# Fitting a nanobody to the ribonuclease P protein

A phenylalanine projects from a helix of the ribonuclease P protein component of Thermodesulfobacteriaceae, and the nanobody examined here gathers aromatic side chains around it. Nearby, the target offers hydrophobic strands and a loop that leads into a lysine. All structures and binding outcomes below are computed predictions, with nothing measured.

Target sequence: MSSLKKEGLSSKERLTLNKDFKRVFKEGKKIWVGRHLLIIYCPNQLGLRRLGLVVSGKIGKAVERNKVKRLLRELFRKNKELFPEGVDLIMIPHPNLKNLSYGELLELVRKNLSSGRNRNLNAEKTFA

Starting nanobody: EVQLVESGGGLVQAGGSLRLSCVASGIKLNQSNVAWYRQPPGNERDWVATISLDDNYWADSVKGRFTVSRDNAKNTLYLQMNSLEPEDTATYYCWDYVTLIWGQGTLVTVSS

Modelled complex:
């Protein structure tokens, strides 16, 4: 099933290549969202944001994992302004993420990414 | 309580092999995303590998020389290191992405 396309991310917004995942793992900065989500991200040279997901078996069965993947893709797609332009991101959810509503997760992400700074003004400086 | 314990380090000549173990308690490694890091003497920890449910990712410096396997009955992840080079000398750590727990590390010394 091509569920990834049905969930609203264009192919160019998806982080799919092994080389890109390993670059983010090696060089990326880690940001923790309320003990629910790890976000690792670093600049790319593409002028757009790309998302990769790494979801553990601890989340649950495939249905539960796909629900979490859908939630994270929706968060990314609807709230791109929370993230600097030109970054690759890997999102790694904690199993307890399934206990949050979308609204609760969004509020936590806003708090942790905007840490006393305007996210649009500091994007290039933070992630150059 | 979650705990990770690395073992299997030692002194080996260049070109040799070692197998490191990461034994976990308090979590199941076969359901975890786990990283290997290494810290060369006098340097920062450097990422080596990420082992996930769906795929494995390797730093370029070790690709093709290092492999992983799991023993689920022993809750153990193995790092097989072949064709070792002096630049591989470091303390090796396993790390769990969910609990953020580090092991104590195991020292690998590769002599030329």
């Amino acid at each position: 099933m091509s569920s990834l396309k049905k969930e609203g991310l264009s192919s160019k917004e998806r982080l799919t290549l092994n080389k890109d995942f390993k670059r983010v793992f090696k060089e990326g900065k880690k940001i923790w969202v309320g003990r629910h989500l790890l976000i690792i991200y670093c600049p790319n040279q593409l002028g757009l944001r790309r998302l990769g997901l790494v979801v553990s078996g601890k989340i649950g069965k495939a249905v539960e994992r796909n629900k979490v993947k859908r939630l994270l893709r929706e968060l990314f797609r609807k709230n791109k302004e929370l993230f600097p332009e030109g970054v690759d991101l890997i999102m790694i959810p904690h199993p307890n993420l399934k206990n949050l509503s979308y609204g609760e997760l969004l509020e936590l992400v806003r708090k942790n990414l905007s840490s006393g700074r305007n996210r649009n003004l500091n994007a290039e400086k933070t992630f150059a | 309580e979650v705990q990770l314990v690395e073992s299997g380090g030692g002194l080996v000549q260049a070109g040799g092999s070692l197998r490191l173990s990461c034994v976990a308690s308090g979590i199941k490694l076969n359901q975890s995303n786990v990283a290997w890091y290494r810290q060369p003497p006098g340097n920062e920890r450097d990422w080596v590998a990420t082992i996930s449910l769906d795929d494995n990712y390797w730093a370029d410096s070790v690709k093709g020389r290092f492999t992983v396997s799991r023993d689920n009955a022993k809750n153990t992840l193995y790092l097989q290191m072949n064709s070792l080079e002096p630049e591989d000398t470091a303390t090796y750590y396993c790390w769990d992405y969910v609990t953020l727990i580090w092991g104590q590390g195991t020292l690998v010394t590769v002599s030329s």

Residues are numbered sequentially along each chain, not by an antibody scheme. The target phenylalanine is F25, and the binder meets it with framework W47, CDR2 residues T50 and Y57, and CDR3 residue Y97. CDR3 also covers the target's strands, while CDR1 lies along target S56, G57 and K58. Each variant is built on and compared with the working design, the best so far, which is initially the starting nanobody.

## The helix face and the neighbouring strands

According to the prediction, the Q31V+Y57L variant binds the target far worse than the working design. Beforehand, binder Q31 makes backbone hydrogen bonds with target G57 and K58, and binder Y57 rests against target N18, F21 and F25. The variant has no reliable placement on the target, so its contacts cannot be read. Leucine may cover the phenylalanines less well than a flat ring does, but this pair alone cannot assign blame.

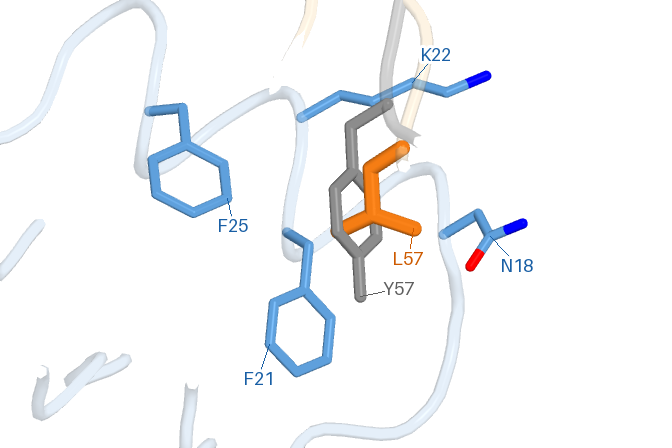
Binder Y57L beside target N18, F21, K22 and F25, with the old side chain gray, the new one orange and the target's residues blue. Each close-up shows one of several predicted models, with close polar atoms joined by dashes; the text counts only contacts that most of the models share.

For D55N+D96W, predicted binding to the target is much lower. Binder D55 only grazes target N18, as binder D96 does target K58, yet no dependable complex emerges once they change. Such faint contacts do not explain the loss, though removing negative charge near a basic surface or adding tryptophan's bulk could contribute.

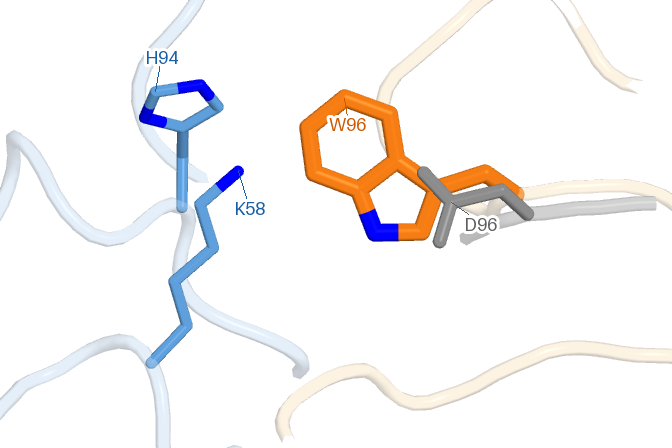
Binder D96W with target K58 and H94.

For the Y97R+V98G variant, modelled binding probably deteriorates sharply. In the working design, binder Y97 lies against target F25, L38 and I92, and binder V98 against target H94 and P95. Afterwards the binding mode is uncertain. Arginine brings a charge to a greasy patch, while glycine removes a side chain and loosens the backbone, so either could be responsible.

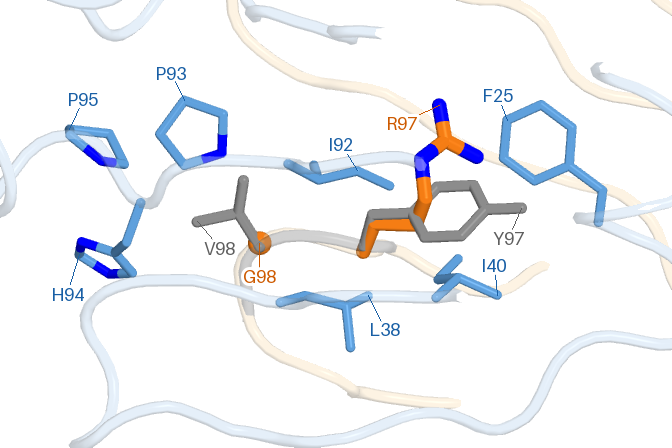
Binder Y97R+V98G, laid onto the earlier design's pose, with target F25, L38, I40, I92, P93, H94 and P95.

Following Q31T+T50M, this binder is predicted to bind much less tightly. Binder Q31 originally sits against target G57 and binder T50 against target F25, but neither replacement can be placed with confidence. Methionine may be too long for the space beside F25, although its effect is not separated from that of Q31T.

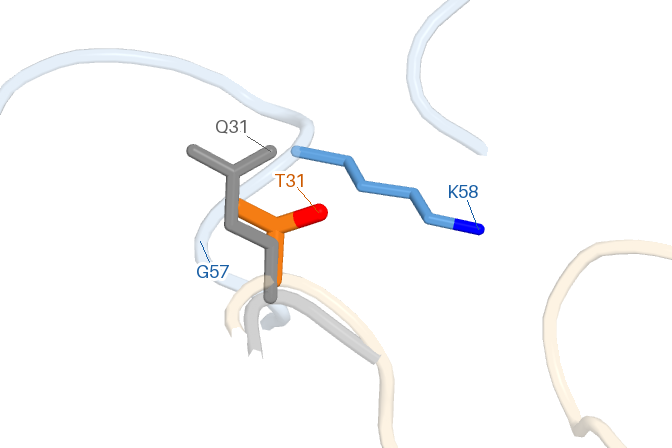
Binder Q31T, laid onto the earlier design's pose, with target G57 and K58.

One would expect the Q31T+Y57L variant to bind far more weakly than the working design. It alters both the residue whose backbone pairs with target G57 and K58 and the ring covering target F21 and F25, and no clear docking results. Y57L has now fared badly with different companions, which casts suspicion on it without isolating it.

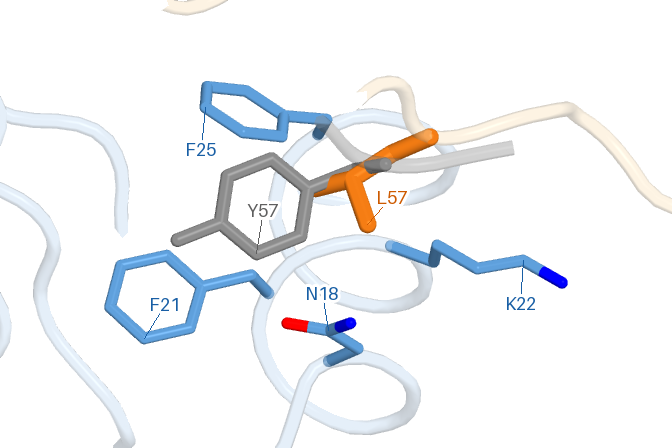
Binder Y57L with target N18, F21, K22 and F25.

The prediction has the Y97S+L100V variant binding far worse than the working design. Binder Y97 normally reaches target F25, L38 and I92, and binder L100 leans on target W32. Both replacements are shorter, and the variant finds no settled position. Lost hydrophobic coverage of the strands is a plausible cause.

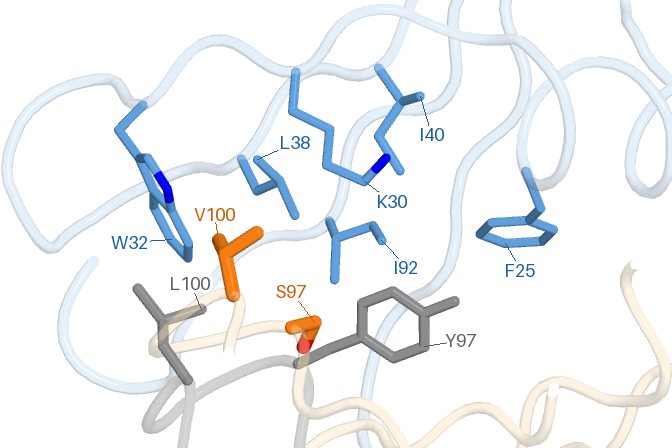
Binder Y97S+L100V with target F25, K30, W32, L38, I40 and I92.

For N33S+Y57V, computed binding is much lower. Binder N33 touches target S56 and binder Y57 covers the helix face, whereas the variant yields no trustworthy contacts. Shrinking both side chains may leave gaps at separate parts of the interface. The starting nanobody remains the working design.

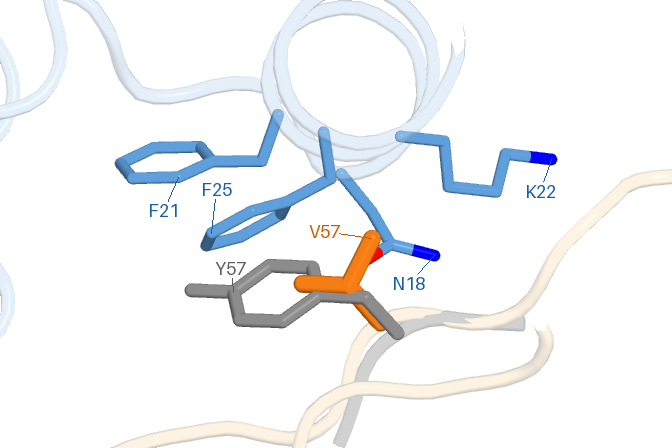
Binder Y57V with target N18, F21, K22 and F25.

## CDR1, CDR2 and the basic rim

For the S32D+D55M variant, predicted binding probably improves by a large margin. Binder S32 forms a hydrogen bond with target K58, and its replacement D32 lies against that lysine and makes a salt bridge. Binder position 55 only brushes target N18, before and after. The new charge pair is the likelier source of the gain, though M55 may contribute. Both substitutions enter the working design.

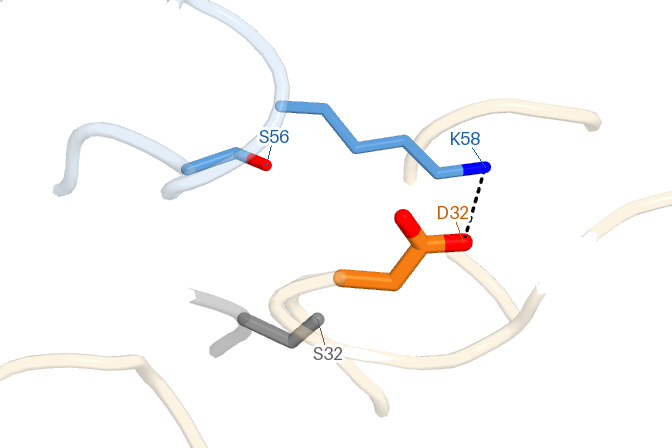
Binder S32D with target S56 and K58.

Following Y57Q, this binder is expected to bind much less tightly. Binder Y57 rests on target F21 and F25, and with glutamine there the complex is no longer well defined. This single substitution shows that position 57 matters in its own right. Glutamine can form hydrogen bonds, but it presumably lacks the broad nonpolar face that suits these phenylalanines.

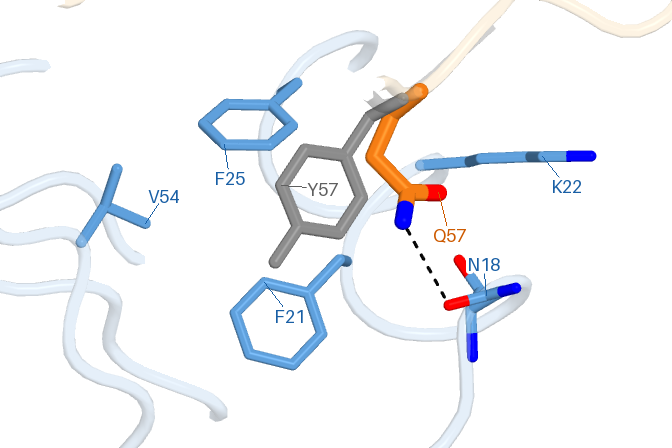
Binder Y57Q with target N18, F21, K22, F25 and V54.

One would expect the S52F+D54S variant to bind far more weakly than the working design. Binder S52 has only marginal contact with target V54, as does binder D54 with target K69, and the variant cannot be reliably positioned. The contacts leave this unexplained. Phenylalanine might crowd the interface, or losing aspartate might weaken attraction to the basic surface.

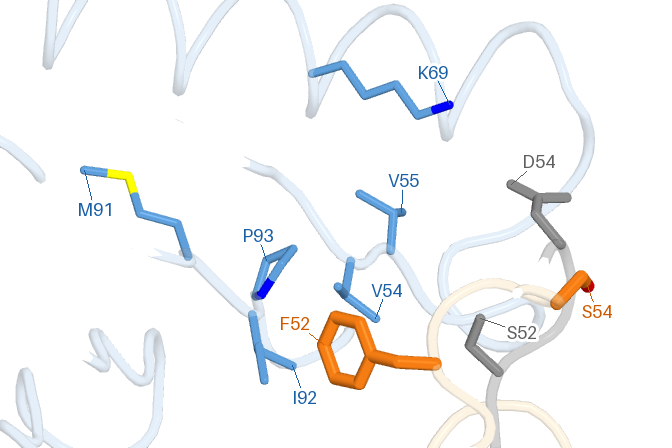
Binder S52F+D54S, laid onto the earlier design's pose, with target V54, V55, K69, M91, I92 and P93.

According to the prediction, the D32G variant binds far worse than the working design. Binder D32's packing and salt bridge with target K58 disappear, and glycine scarcely reaches target S56 and K58. Because binder M55 stays in place, this isolates the value of the aspartate. Lost polar contact is a likely reason, perhaps compounded by a more flexible loop.

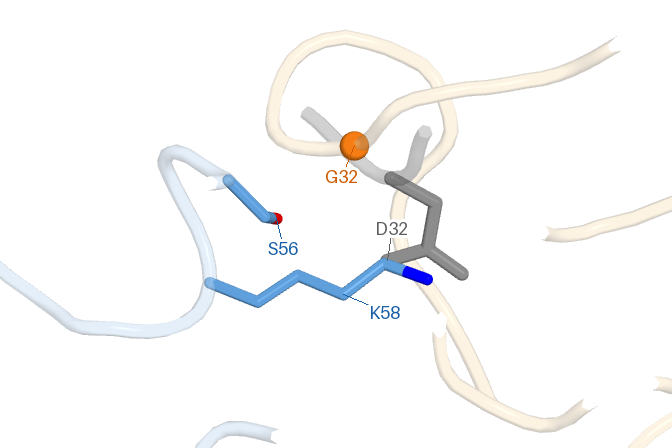
Binder D32G with target S56 and K58.

## The binder's tyrosines and their neighbours

For Y57T+L100F, predicted binding is much lower. Binder Y57 on target F21 and F25, and binder L100 on target W32, give way to an uncertain arrangement. A phenylalanine could in principle stack against tryptophan, but any such benefit fails to show when the tyrosine is removed at the same time.

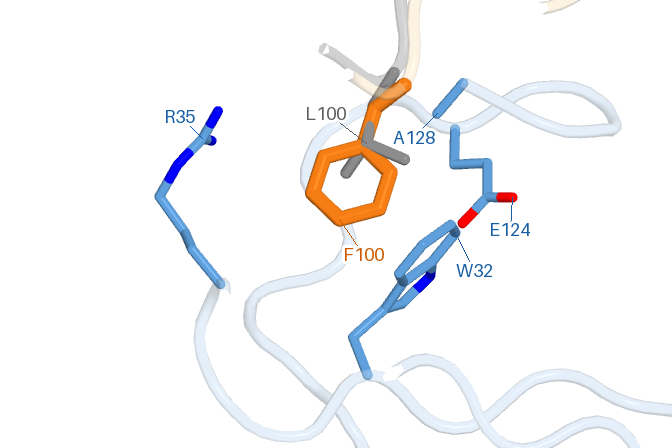
Binder L100F with target W32, R35, E124 and A128.

For the Y57S+V98A variant, computed binding probably deteriorates greatly. The substitutions trim the side chains that meet target F21 and F25 on the helix and target H94 and P95 beyond the strands. No convincing complex remains. The result fits the sensitivity of binder position 57 and says little about alanine at 98 alone.

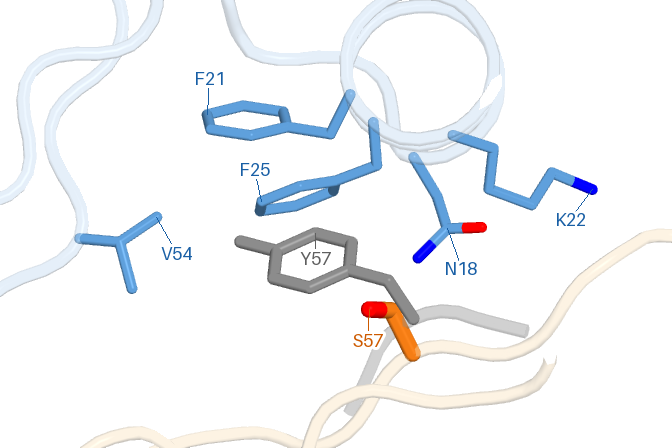
Binder Y57S, laid onto the earlier design's pose, with target N18, F21, K22, F25 and V54.

Following D32N+Y57T, this binder is predicted to bind much less tightly. Asparagine keeps the shape of binder D32 but lacks the charge that pairs with target K58, and threonine lacks the ring that covers target F21 and F25. The new contacts are unresolved, and the cost of neutralizing D32 cannot be separated from that of losing Y57.

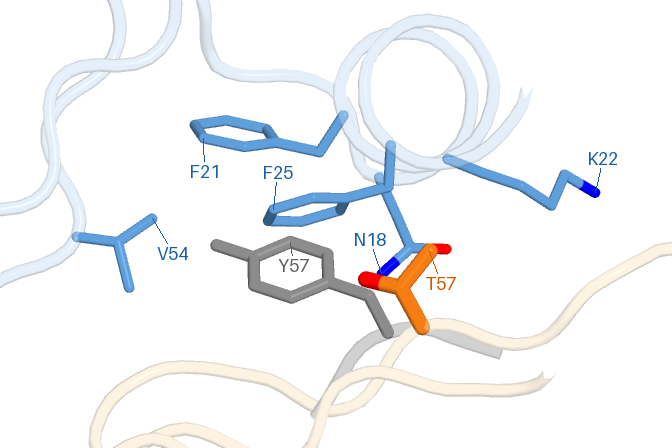
Binder Y57T with target N18, F21, K22, F25 and V54.

One would expect the Y97R+L100A variant to bind far more weakly than the working design. There, binder Y97 sits on target L38 and I92 and binder L100 on target W32, while the variant has no credible placement. The strands again appear to prefer substantial hydrophobic partners, though neither substitution is tested alone.

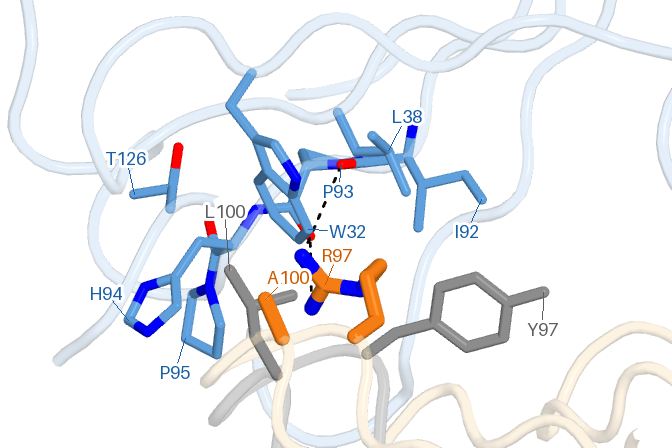
Binder Y97R+L100A with target W32, L38, I92, P93, H94, P95 and T126.

## Between the target's loops and the helix face

The prediction has the N30S+V98L variant binding better than the working design. Binder position 30 only skims target K58 with either residue, and binder L98 meets target H94 and P95 just as valine does. Leucine's longer reach may give a snugger fit, but the unchanged partners do not reveal which substitution helps. Both are carried forward.

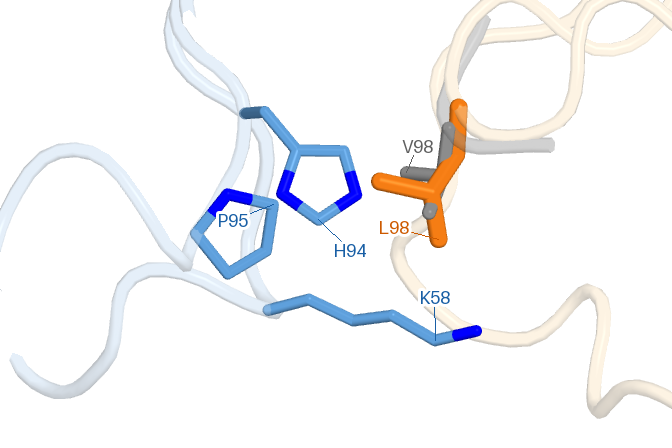
Binder V98L with target K58, H94 and P95.

For S30W+N33Y, modelled binding is much lower. Binder S30 is at the fringe of target K58 and binder N33 already lies against target S56. With large aromatics at both positions, the nanobody has no well-supported orientation. Crowding along the target loop is a reasonable inference.

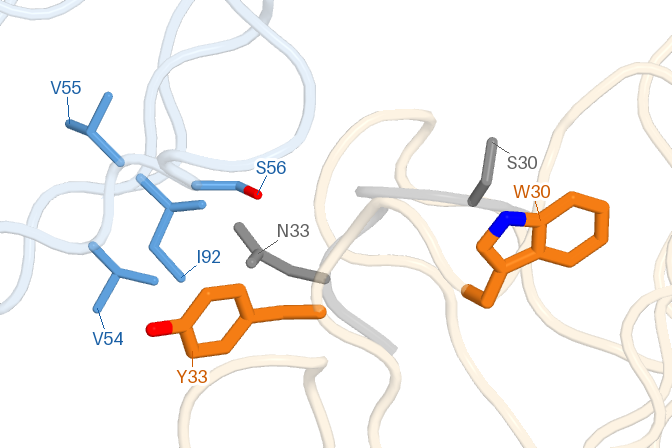
Binder S30W+N33Y with target V54, V55, S56 and I92.

For the Y57M variant, predicted binding probably deteriorates sharply. Binder Y57 contacts target F21, K22 and F25. Methionine keeps those partners and adds target N18, while binder M55 gains contact with target F21 and V54. Touching more residues therefore need not mean a better interface. Together with Y57Q, this suggests that the site favors tyrosine's rigid ring over a flexible chain, whether polar or hydrophobic.

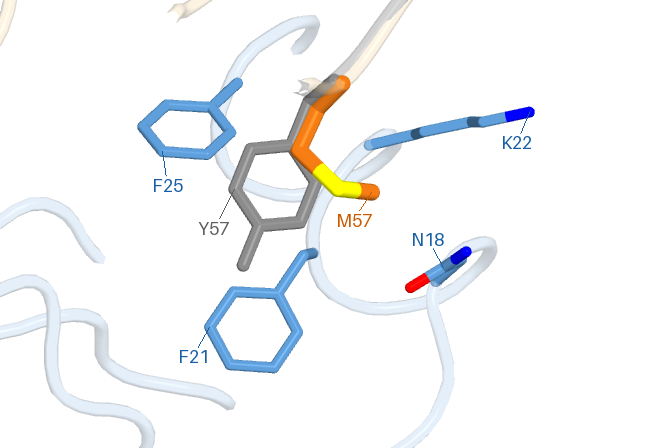
Binder Y57M with target N18, F21, K22 and F25.

Following Q31V, this binder is predicted to bind more tightly. Binder Q31 lies against target G57 and shares a backbone hydrogen bond with it, whereas V31 has no lasting target contact. Its neighbour D32 gives up its packing and salt bridge with target K58, settles against target S56, and forms hydrogen bonds with S56 and the backbone of G57. Valine may thus act indirectly, by reshaping CDR1. The substitution is kept, and it points to Y57L as the trouble in Q31V+Y57L, although the surrounding sequence has since changed.

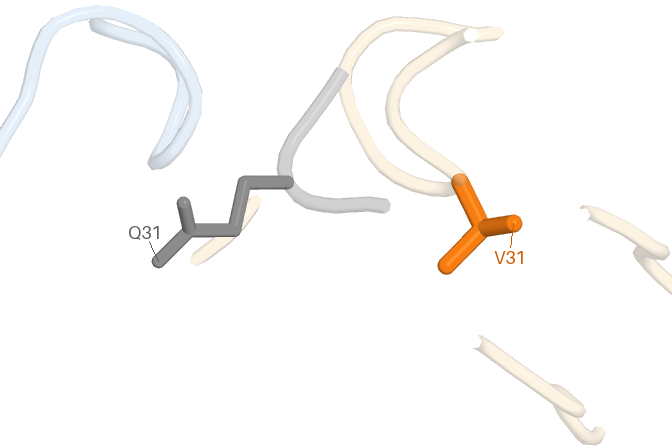
Binder Q31V, with the old binder laid onto the new pose and no target residue close enough to be drawn.

## The whole interface

The best design overall carries N30S+Q31V+S32D+D55M+V98L. It is predicted to bind far better than the starting nanobody, and its interface is modelled with confidence.

Final nanobody: EVQLVESGGGLVQAGGSLRLSCVASGIKLSVDNVAWYRQPPGNERDWVATISLDMNYWADSVKGRFTVSRDNAKNTLYLQMNSLEPEDTATYYCWDYLTLIWGQGTLVTVSS

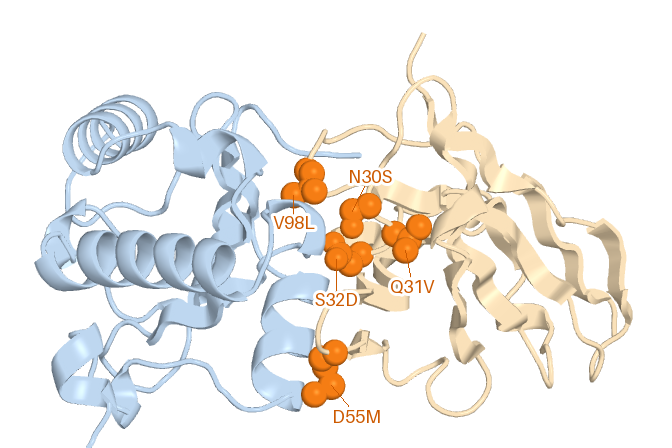
The whole final complex, with the target pale blue, the binder pale orange and the side chains that differ from the start as orange spheres.

The predictions favor aromatic cover for the target's hydrophobic centre. Binder Y57, over target F21 and F25, has the firmest support, since every variant replacing it fares far worse, though no other aromatic is tried. Binder Y97 spans target F25, L38, I40 and I92, flanked by binder L98 on target S56, H94 and P95 and binder L100 on target W32 and L38. Sizeable hydrophobic side chains appear to suit these CDR3 positions, on evidence from paired substitutions only.

Along the target's S56 to K58 segment, the predictions favor aspartate at binder position 32, whose carboxylate can serve in either a salt bridge or hydrogen bonds, with valine beside it at 31. Binder W47 on the helix, Y37 and W95 at target K30, and D60 paired with target K22 also belong to the modelled interface, but their importance is untested.

The predictions disfavor trading either interface tyrosine for a small, flexible or charged residue, and stripping position 32 to glycine. Variants that shorten binder positions 98 or 100, or add bulk at 30, 33, 50, 52, 96 or 100, also fare badly, always as part of a pair. The favored binder keeps its rings and leucines over the hydrophobic surface and meets the target's loop with compact polar side chains.